# Substitutions in a minibinder against a Rotaria socialis PARP catalytic domain

A tryptophan on a β-strand, followed by a run of isoleucines, marked the site studied here. The target was a PARP catalytic domain-containing protein from Rotaria socialis, possibly a single domain of it, and the binder was a 64-residue minibinder. Nothing was measured: all structures and outcomes came from computational prediction.

Target: MFHAFDFKPLRRYKSGTDKTYIGFHQTKPEYAIGIAKTGFRISSTPPQMLGFGVYFARSFKDTGGKARSSGAFICAEVNMKRVRVVNYSELCEVQNTDAWWNEYDTIYYAHEQENRDEFCVKDPAQILNWIIIIDDDRLRRYGLDTDFNNTCCNCI

Starting binder: MPPRIRVPITDPDEEPIRLIERLRALGELERGAVLRRIDSDDDGQTFELLASSDSEIDDDELAR

The predicted pose of the binder on its target:
Amino acid sequence: MFHAFDFKPLRRYKSGTDKTYIGFHQTKPEYAIGIAKTGFRISSTPPQMLGFGVYFARSFKDTGGKARSSGAFICAEVNMKRVRVVNYSELCEVQNTDAWWNEYDTIYYAHEQENRDEFCVKDPAQILNWIIIIDDDRLRRYGLDTDFNNTCCNCI
Amino acid sequence: MPPRIRVPITDPDEEPIRLIERLRALGELERGAVLRRIDSDDDGQTFELLASSDSEIDDDELAR
């Protein structure tokens, strides 16, 4: 069992070394339940900063101060496969498209602030396992489906 | 009653990793699990396991 760390963030993805990686997503409980029942879905409706795929943040801390009302937190173990690492100036090459799917399986955005890195995987099968943590009793009211079309926690 | 899992206080980025490790040790994580955070104190957090990869989610349990 690991003891608590000194609040150091997880290290940045390192190509050639990291085969798997941990990704985070914060969303509404209803959407998270949908993922648990039917699996992750590719987001293909523009605007999409890293193109079409399933989006994760590198750090839970960077999922934002807006997340207080979302009520659900997702942590996934991801097979990174063929990764392209992009910086800000390269975003235009990968945004709003699936063209990179031919050569890569994952786009990793190395943000100027390390805790704000994001990555996008093309295939839900790359998600090896996941946990969903729910903090909100909203689930008792809805059961499912109220806001599944709106994945707004991601800001893209 | 859903099983309860206790983890010690840790960095938010590390908490899910410890949960994954604990669930694997219990044989409850093959593909995915759904947990509800029910308690948080100075020593850690407590979760209820609502569903795992080998059991379907009971909508009545989720509505509690």

Initially, the binder's second strand paired with the target's backbone at Trp130, Ile132 and Ile134. Its first helix lay over a hydrophobic patch that included target Phe24, Cys75 and Ile131, and its second helix reached target Ile33 and Lys37. Each step made substitutions in the binder and compared the result with the incumbent, the best design so far.

## Step 1: R18M+E21Y

Binder Arg18 and Glu21, on the first helix, had no lasting contact with the target. R18M+E21Y was probably a worse binder, by prediction, and was set aside. The variant could not be placed reliably, and the original contacts offered no explanation.

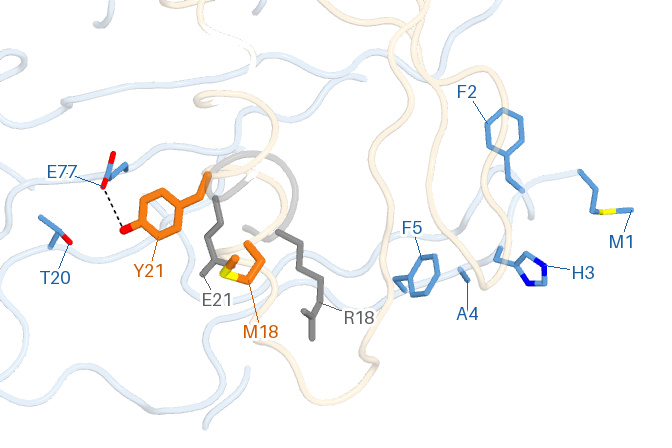
E21Y and R18M near target Phe2, Phe5 and Glu77, with old side chains gray, new ones orange and target residues blue. Only one of the repeated predictions is pictured each time, with dashes for its possible hydrogen bonds; the discussion ignores those that don't recur across predictions.

## Step 2: A63E

Binder Ala63, on the second helix, did not consistently reach the target. When A63E was introduced, predicted binding was essentially unchanged, and the incumbent stayed. The glutamate found no partner either, although the pose shifted and binder Asp59 lost its salt bridge to target Lys37.

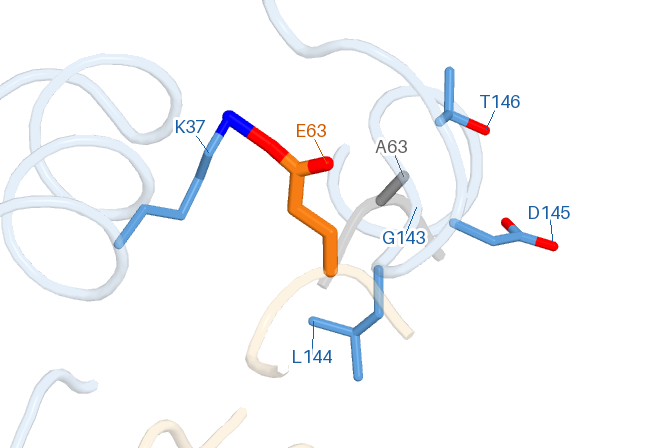
A63E near target Lys37 and Leu144, with the old binder overlaid on the new pose.

## Step 3: D13L+A33I

Binder Asp13, in a loop, touched target Leu10 and hydrogen-bonded to Ser59 and the Phe60 backbone. Binder Ala33 paired through its backbone with target Trp130 and Ile132. The computed outcome of D13L+A33I was strongly negative, and it was discarded. No dependable pose emerged. Leucine cannot make the aspartate's side-chain hydrogen bonds, but the added bulk at position 33 may also have mattered.

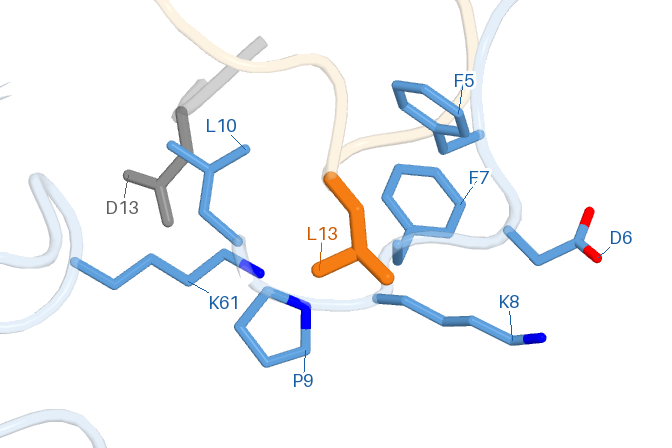
D13L near target Leu10 and Lys61, with the variant overlaid on the earlier pose.

## Step 4: R18Q+R31I

Binder Arg18 had no regular partner, while Arg31, in the loop before the second strand, made a backbone hydrogen bond to target Trp130. The predicted affinity of R18Q+R31I was far lower, so it was dropped. Its placement was uncertain. Isoleucine can make the same backbone bond, so the contacts did not account for the loss.

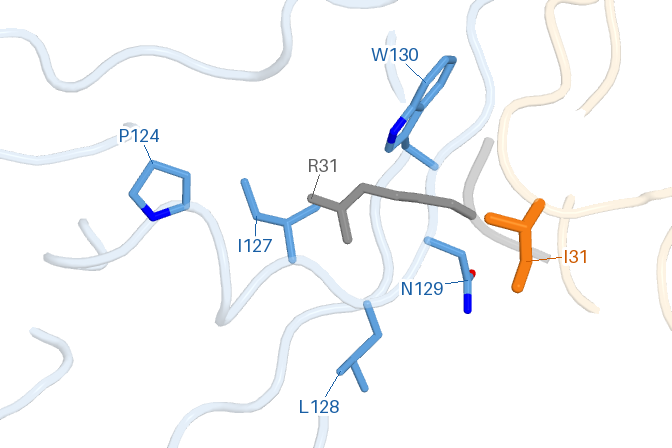
R31I near target Asn129 and Trp130, with the variant overlaid on the earlier pose.

## Step 5: E30Q+R36V

Binder Glu30, in the same loop, grazed target Leu128 and Asn129, and Arg36, on the second strand, grazed Ile134. The E30Q+R36V variant was predicted to bind much less strongly and was rejected. It had no trustworthy pose, an effect that such light contacts did not explain.

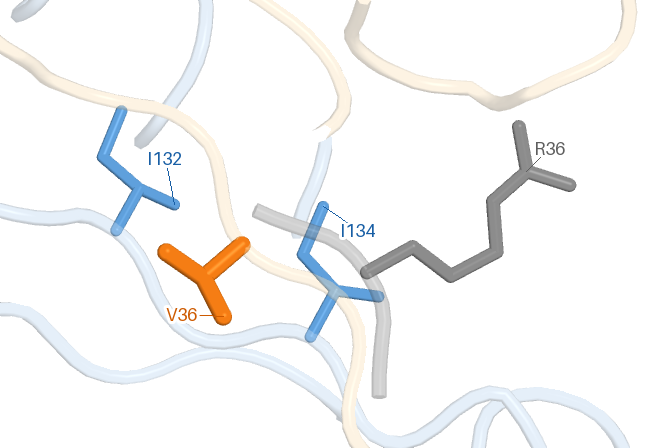
R36V beside target Ile132 and Ile134.

## Step 6: R31Q

R31Q alone altered the binder residue whose backbone bonded to target Trp130. Binding dropped sharply, per the model, and the incumbent stayed. Again the pose was unresolved. Both replacements of Arg31 had now accompanied large losses, suggesting that its length or charge mattered in a way the backbone contact did not reveal.

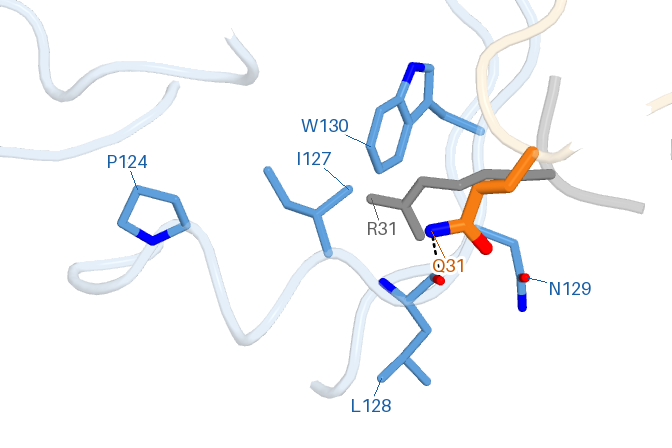
R31Q near target Leu128, Asn129 and Trp130.

## Step 7: D11E+R64Y

Binder Asp11, in a loop, formed a salt bridge with target Lys61, and the terminal Arg64 had no persistent contact. D11E+R64Y was predicted to be a worse binder and was not kept. No reliable pose was found. The longer acid may have fitted the lysine poorly, but its effect could not be separated from the tyrosine's.

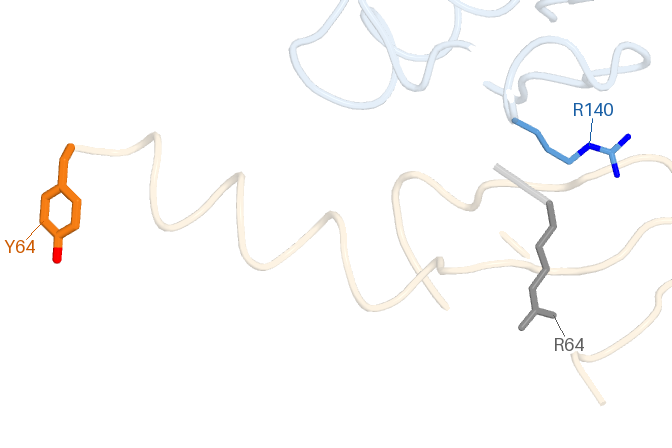
R64Y near target Arg140, with the variant overlaid on the earlier pose.

## Step 8: L19A+A63S

Binder Leu19, on the first helix, rested against target Ile131 and Ile133, while Ala63 had no stable partner. When L19A+A63S was introduced, modelled binding was greatly weakened, and the pair was discarded. The variant lacked a credible pose. Losing the leucine's hydrophobic bulk was the likelier cause, since position 63 had tolerated glutamate.

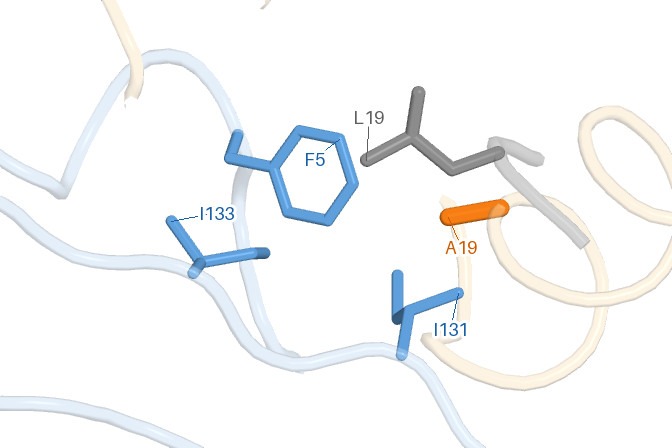
L19A beside target Ile131 and Ile133.

## Step 9: R18Q+L35A

Binder Leu35, on the second strand, contacted target Ile131 and shared backbone hydrogen bonds with Ile132 and Ile134. Arg18 lay outside the regular contacts. The computed outcome of R18Q+L35A was strongly negative, leaving the incumbent in place. The pose was indeterminate. Alanine may have left a gap over Ile131, although every variant that changed Arg18 had also fared poorly.

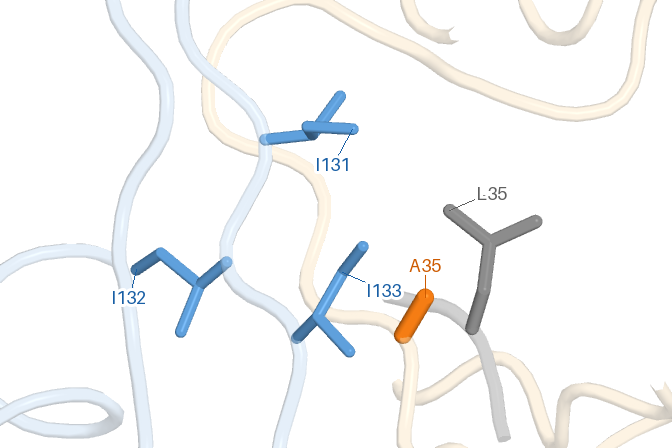
L35A beside target Ile131, Ile132 and Ile133.

## Step 10: I20M+G32F

Binder Ile20, on the first helix, touched target Ile131, and Gly32, on the second strand, only brushed Trp130. The predicted affinity of I20M+G32F was far higher, and it became the incumbent. In a shifted pose, Met20 reached target Cys75 as well as Ile131, and Phe32 lay against Ala36 and Trp130. Binder Arg31 also settled against the tryptophan as Val34 left it, and binder Glu14 and Arg18 met target Phe7. The longer methionine and the new ring probably buried more hydrophobic surface, though neither was tested alone.

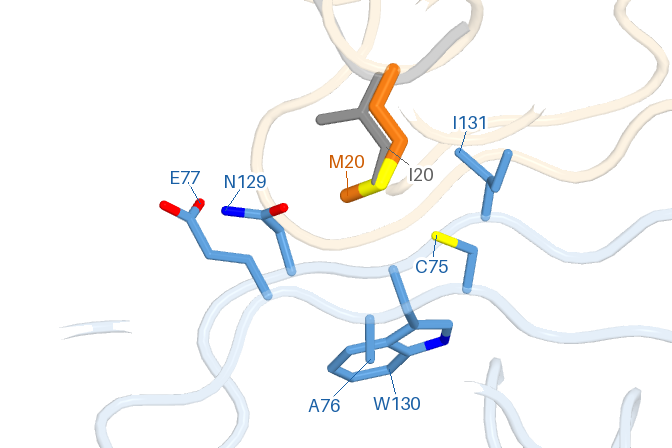
I20M near target Cys75 and Ile131, with the old binder overlaid on the new pose.

## Step 11: D59Y

Binder Asp59, on the second helix, by now made only marginal contact with target Lys37. The D59Y variant was predicted to bind more strongly and was carried forward. The pose shifted, binder Arg18 left target Phe7, and Tyr59 lay against target Ala36 and Lys37. A ring covering the alanine and the lysine's aliphatic stem apparently offered more than a loosely engaged charge.

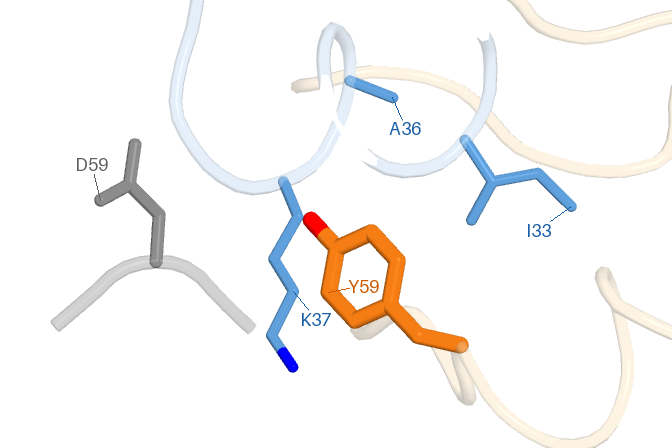
D59Y near target Ile33, Ala36 and Lys37, with the old binder overlaid on the new pose.

## Step 12: I17V+A33I

Binder Ile17, on the first helix, touched target Leu10 and Ile22, and Ala33 paired with the target strand. With I17V+A33I, binding fell steeply, per the model, and the incumbent stayed. Val17 no longer reached Ile22. The binder's Ile33 kept the backbone bonds and touched target Ile131, but the pose moved, separating binder Pro16 from target Phe73 and binder Leu62 from target Ile33. Crowding at binder position 33 would fit both this step and step 3, although A33I was never isolated.

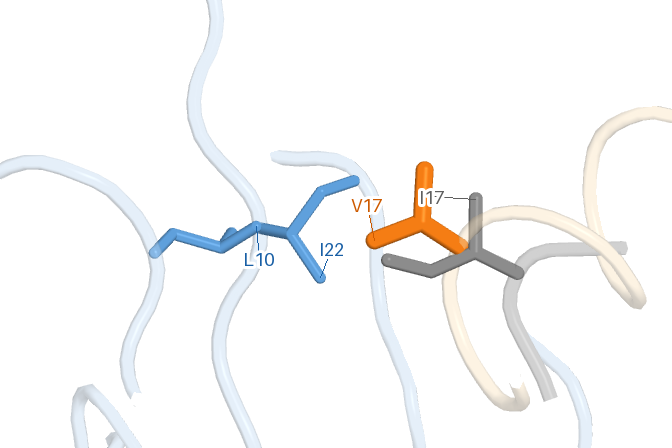
I17V near target Leu10 and Ile22, with the old binder overlaid on the new pose.

## Step 13: M20S+Y59E

Binder Met20 contacted target Cys75 and Ile131, and Tyr59 covered Ala36 and Lys37. M20S+Y59E was predicted to be a much worse binder and was dropped. Ser20 scarcely reached Ile131, and in the shifted pose binder Ile17 lost target Ile22 and binder Arg24 lost its hydrogen bond to Asn129. Glu59 formed a salt bridge with Lys37, which apparently could not make up for the hydrophobic contact lost at the two positions.

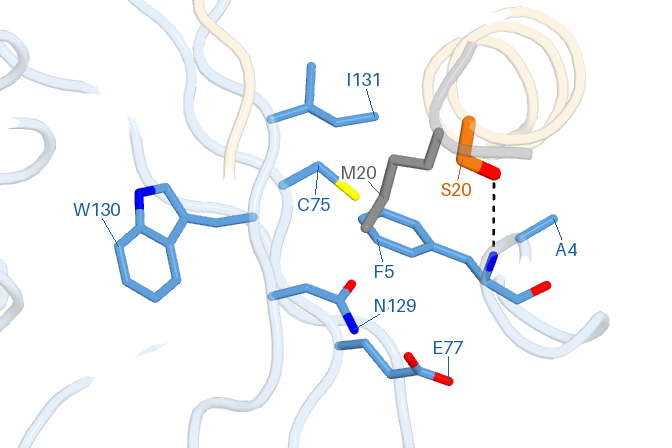
M20S near target Cys75, Trp130 and Ile131.

## Step 14: R37E+A63L

Binder Arg37, on the second strand, now touched target Asp137 and lay near the like-charged Arg140. Binder Ala63 just reached target Ile33. When R37E+A63L was introduced, predicted binding improved, and the variant became the incumbent. Glu37 formed a salt bridge with target Arg141 and a hydrogen bond to the Asp137 backbone, despite lying near Asp136. Leu63 contacted target Glu30 and Ile33. Binder Glu15 and Ser40 also gained hydrogen bonds to target Tyr142 and Arg141, respectively. Better charge matching and fuller packing may both have contributed.

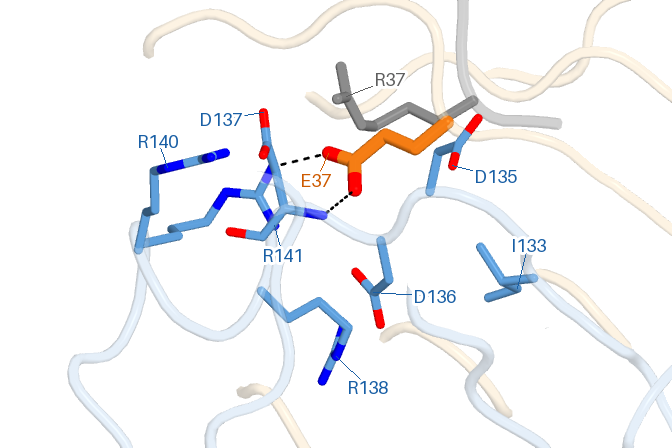
R37E near target Asp136, Asp137, Arg140 and Arg141.

## Step 15: P16I+L35Y

Binder Pro16, on the first helix, nestled against target Phe24, Phe73, Cys75 and Arg138, while Leu35 touched Ile131. The computed outcome of P16I+L35Y was negative, and it was not kept. Tyr35 retained the strand pairing and added target Ile133, but Ile16 lost Phe24 and Arg138. Binder Pro12 and Glu15 also lost polar contacts with target Arg138, and Glu15 its hydrogen bond to Tyr142. Either larger side chain could have unsettled this end of the helix.

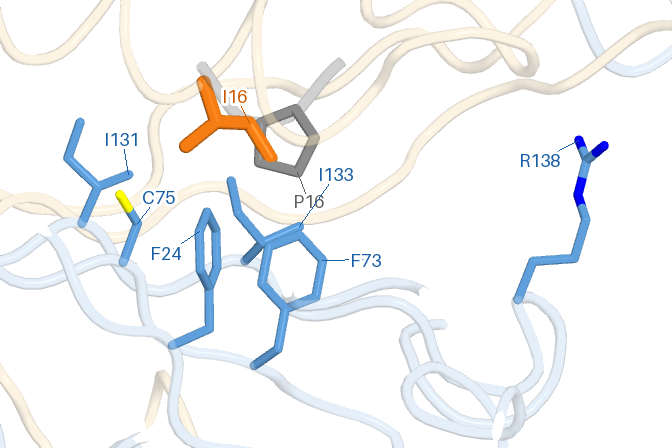
P16I among target Phe24, Phe73, Cys75 and Arg138.

## Step 16: E14D+V34I

Binder Glu14, on the first helix, no longer had a consistent partner, and Val34, on the second strand, now touched target Ile132 and Ile134. The predicted affinity of E14D+V34I was about the same, so the incumbent stayed. Asp14 remained unengaged, while the binder's Ile34 added a contact with target Ile33, seemingly to little effect.

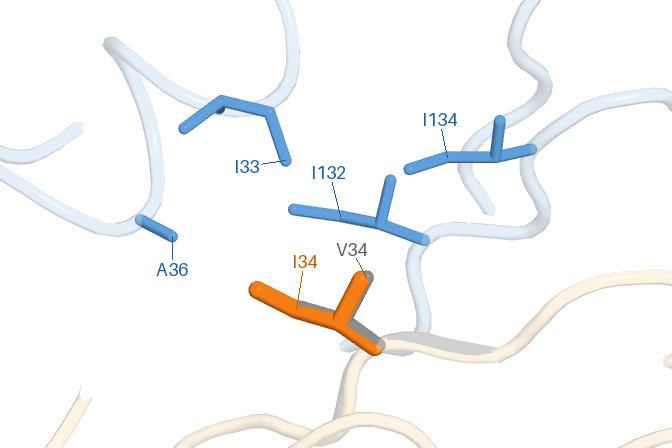
V34I near target Ile33, Ile132 and Ile134.

## Step 17: E15A+V34I

Binder Glu15, on the first helix, formed a salt bridge with target Arg138 and both touched and hydrogen-bonded to Tyr142. Val34 lay on target Ile132 and Ile134. The E15A+V34I variant was predicted to bind about as strongly and was not adopted. Ala15 lost the glutamate's contacts, and the binder's Ile34 touched target Ile33 and Ile132. The polar contacts were perhaps dispensable, or were offset by new ones between binder Pro12 and target Lys61 and between binder Glu21 and target Phe5.

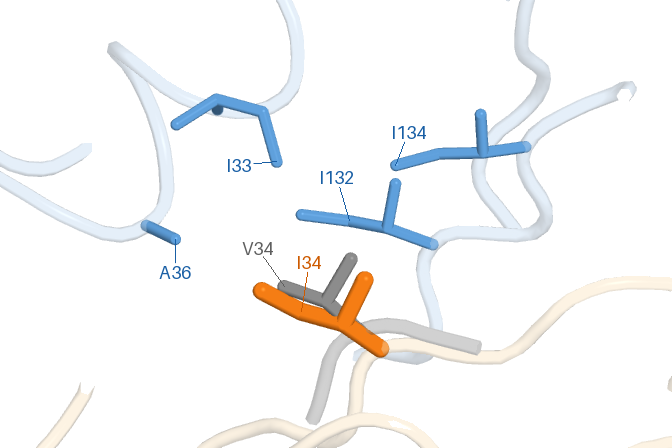
V34I, made alongside E15A, near target Ile33, Ala36 and Ile132.

## The final design

The best design came from step 14 and carried I20M+G32F+R37E+D59Y+A63L. It was predicted to bind far better than the starting design, with a confidently modelled interface.

Final binder: MPPRIRVPITDPDEEPIRLMERLRALGELERFAVLREIDSDDDGQTFELLASSDSEIDYDELLR

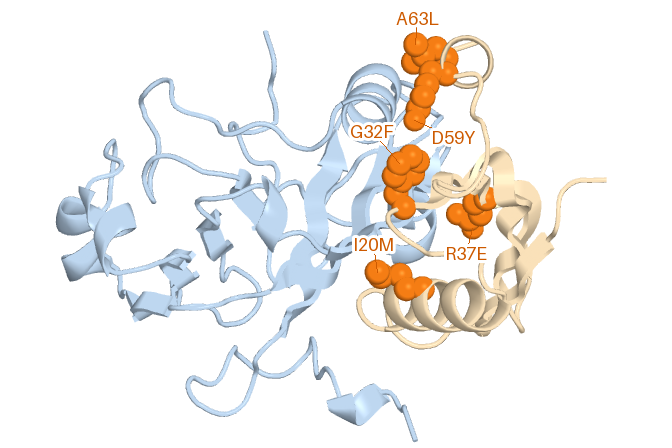
The final complex, with the target pale blue, the binder pale orange and side chains that differ from the start as orange spheres.

## What the predictions favored

The predictions favored backbone pairing with target Trp130, Ile132 and Ile134, surrounded by well-fitted hydrophobic side chains. On the binder, these were Pro16, Ile17, Leu19, Met20 and Leu35 over the patch running from target Ile22 and Phe24 to Ile133, an aromatic ring at 32 against Trp130, and Tyr59 and Leu63 against the helix bearing target Ile33. At the margins, the preferred designs kept binder Asp13 for hydrogen bonding and Arg31 beside the tryptophan, and placed an acid at 37 facing target Arg141. Binder positions 14, 15 and 34 tolerated the changes tried.

The predictions argued against replacing Arg31, shrinking binder residues 17, 19, 20 or 35, enlarging Ala33, introducing P16I+L35Y, or exchanging the ring at 59 for an acid. Only R31Q, D59Y and A63E were tested singly, so the other preferences remained inferences from paired substitutions.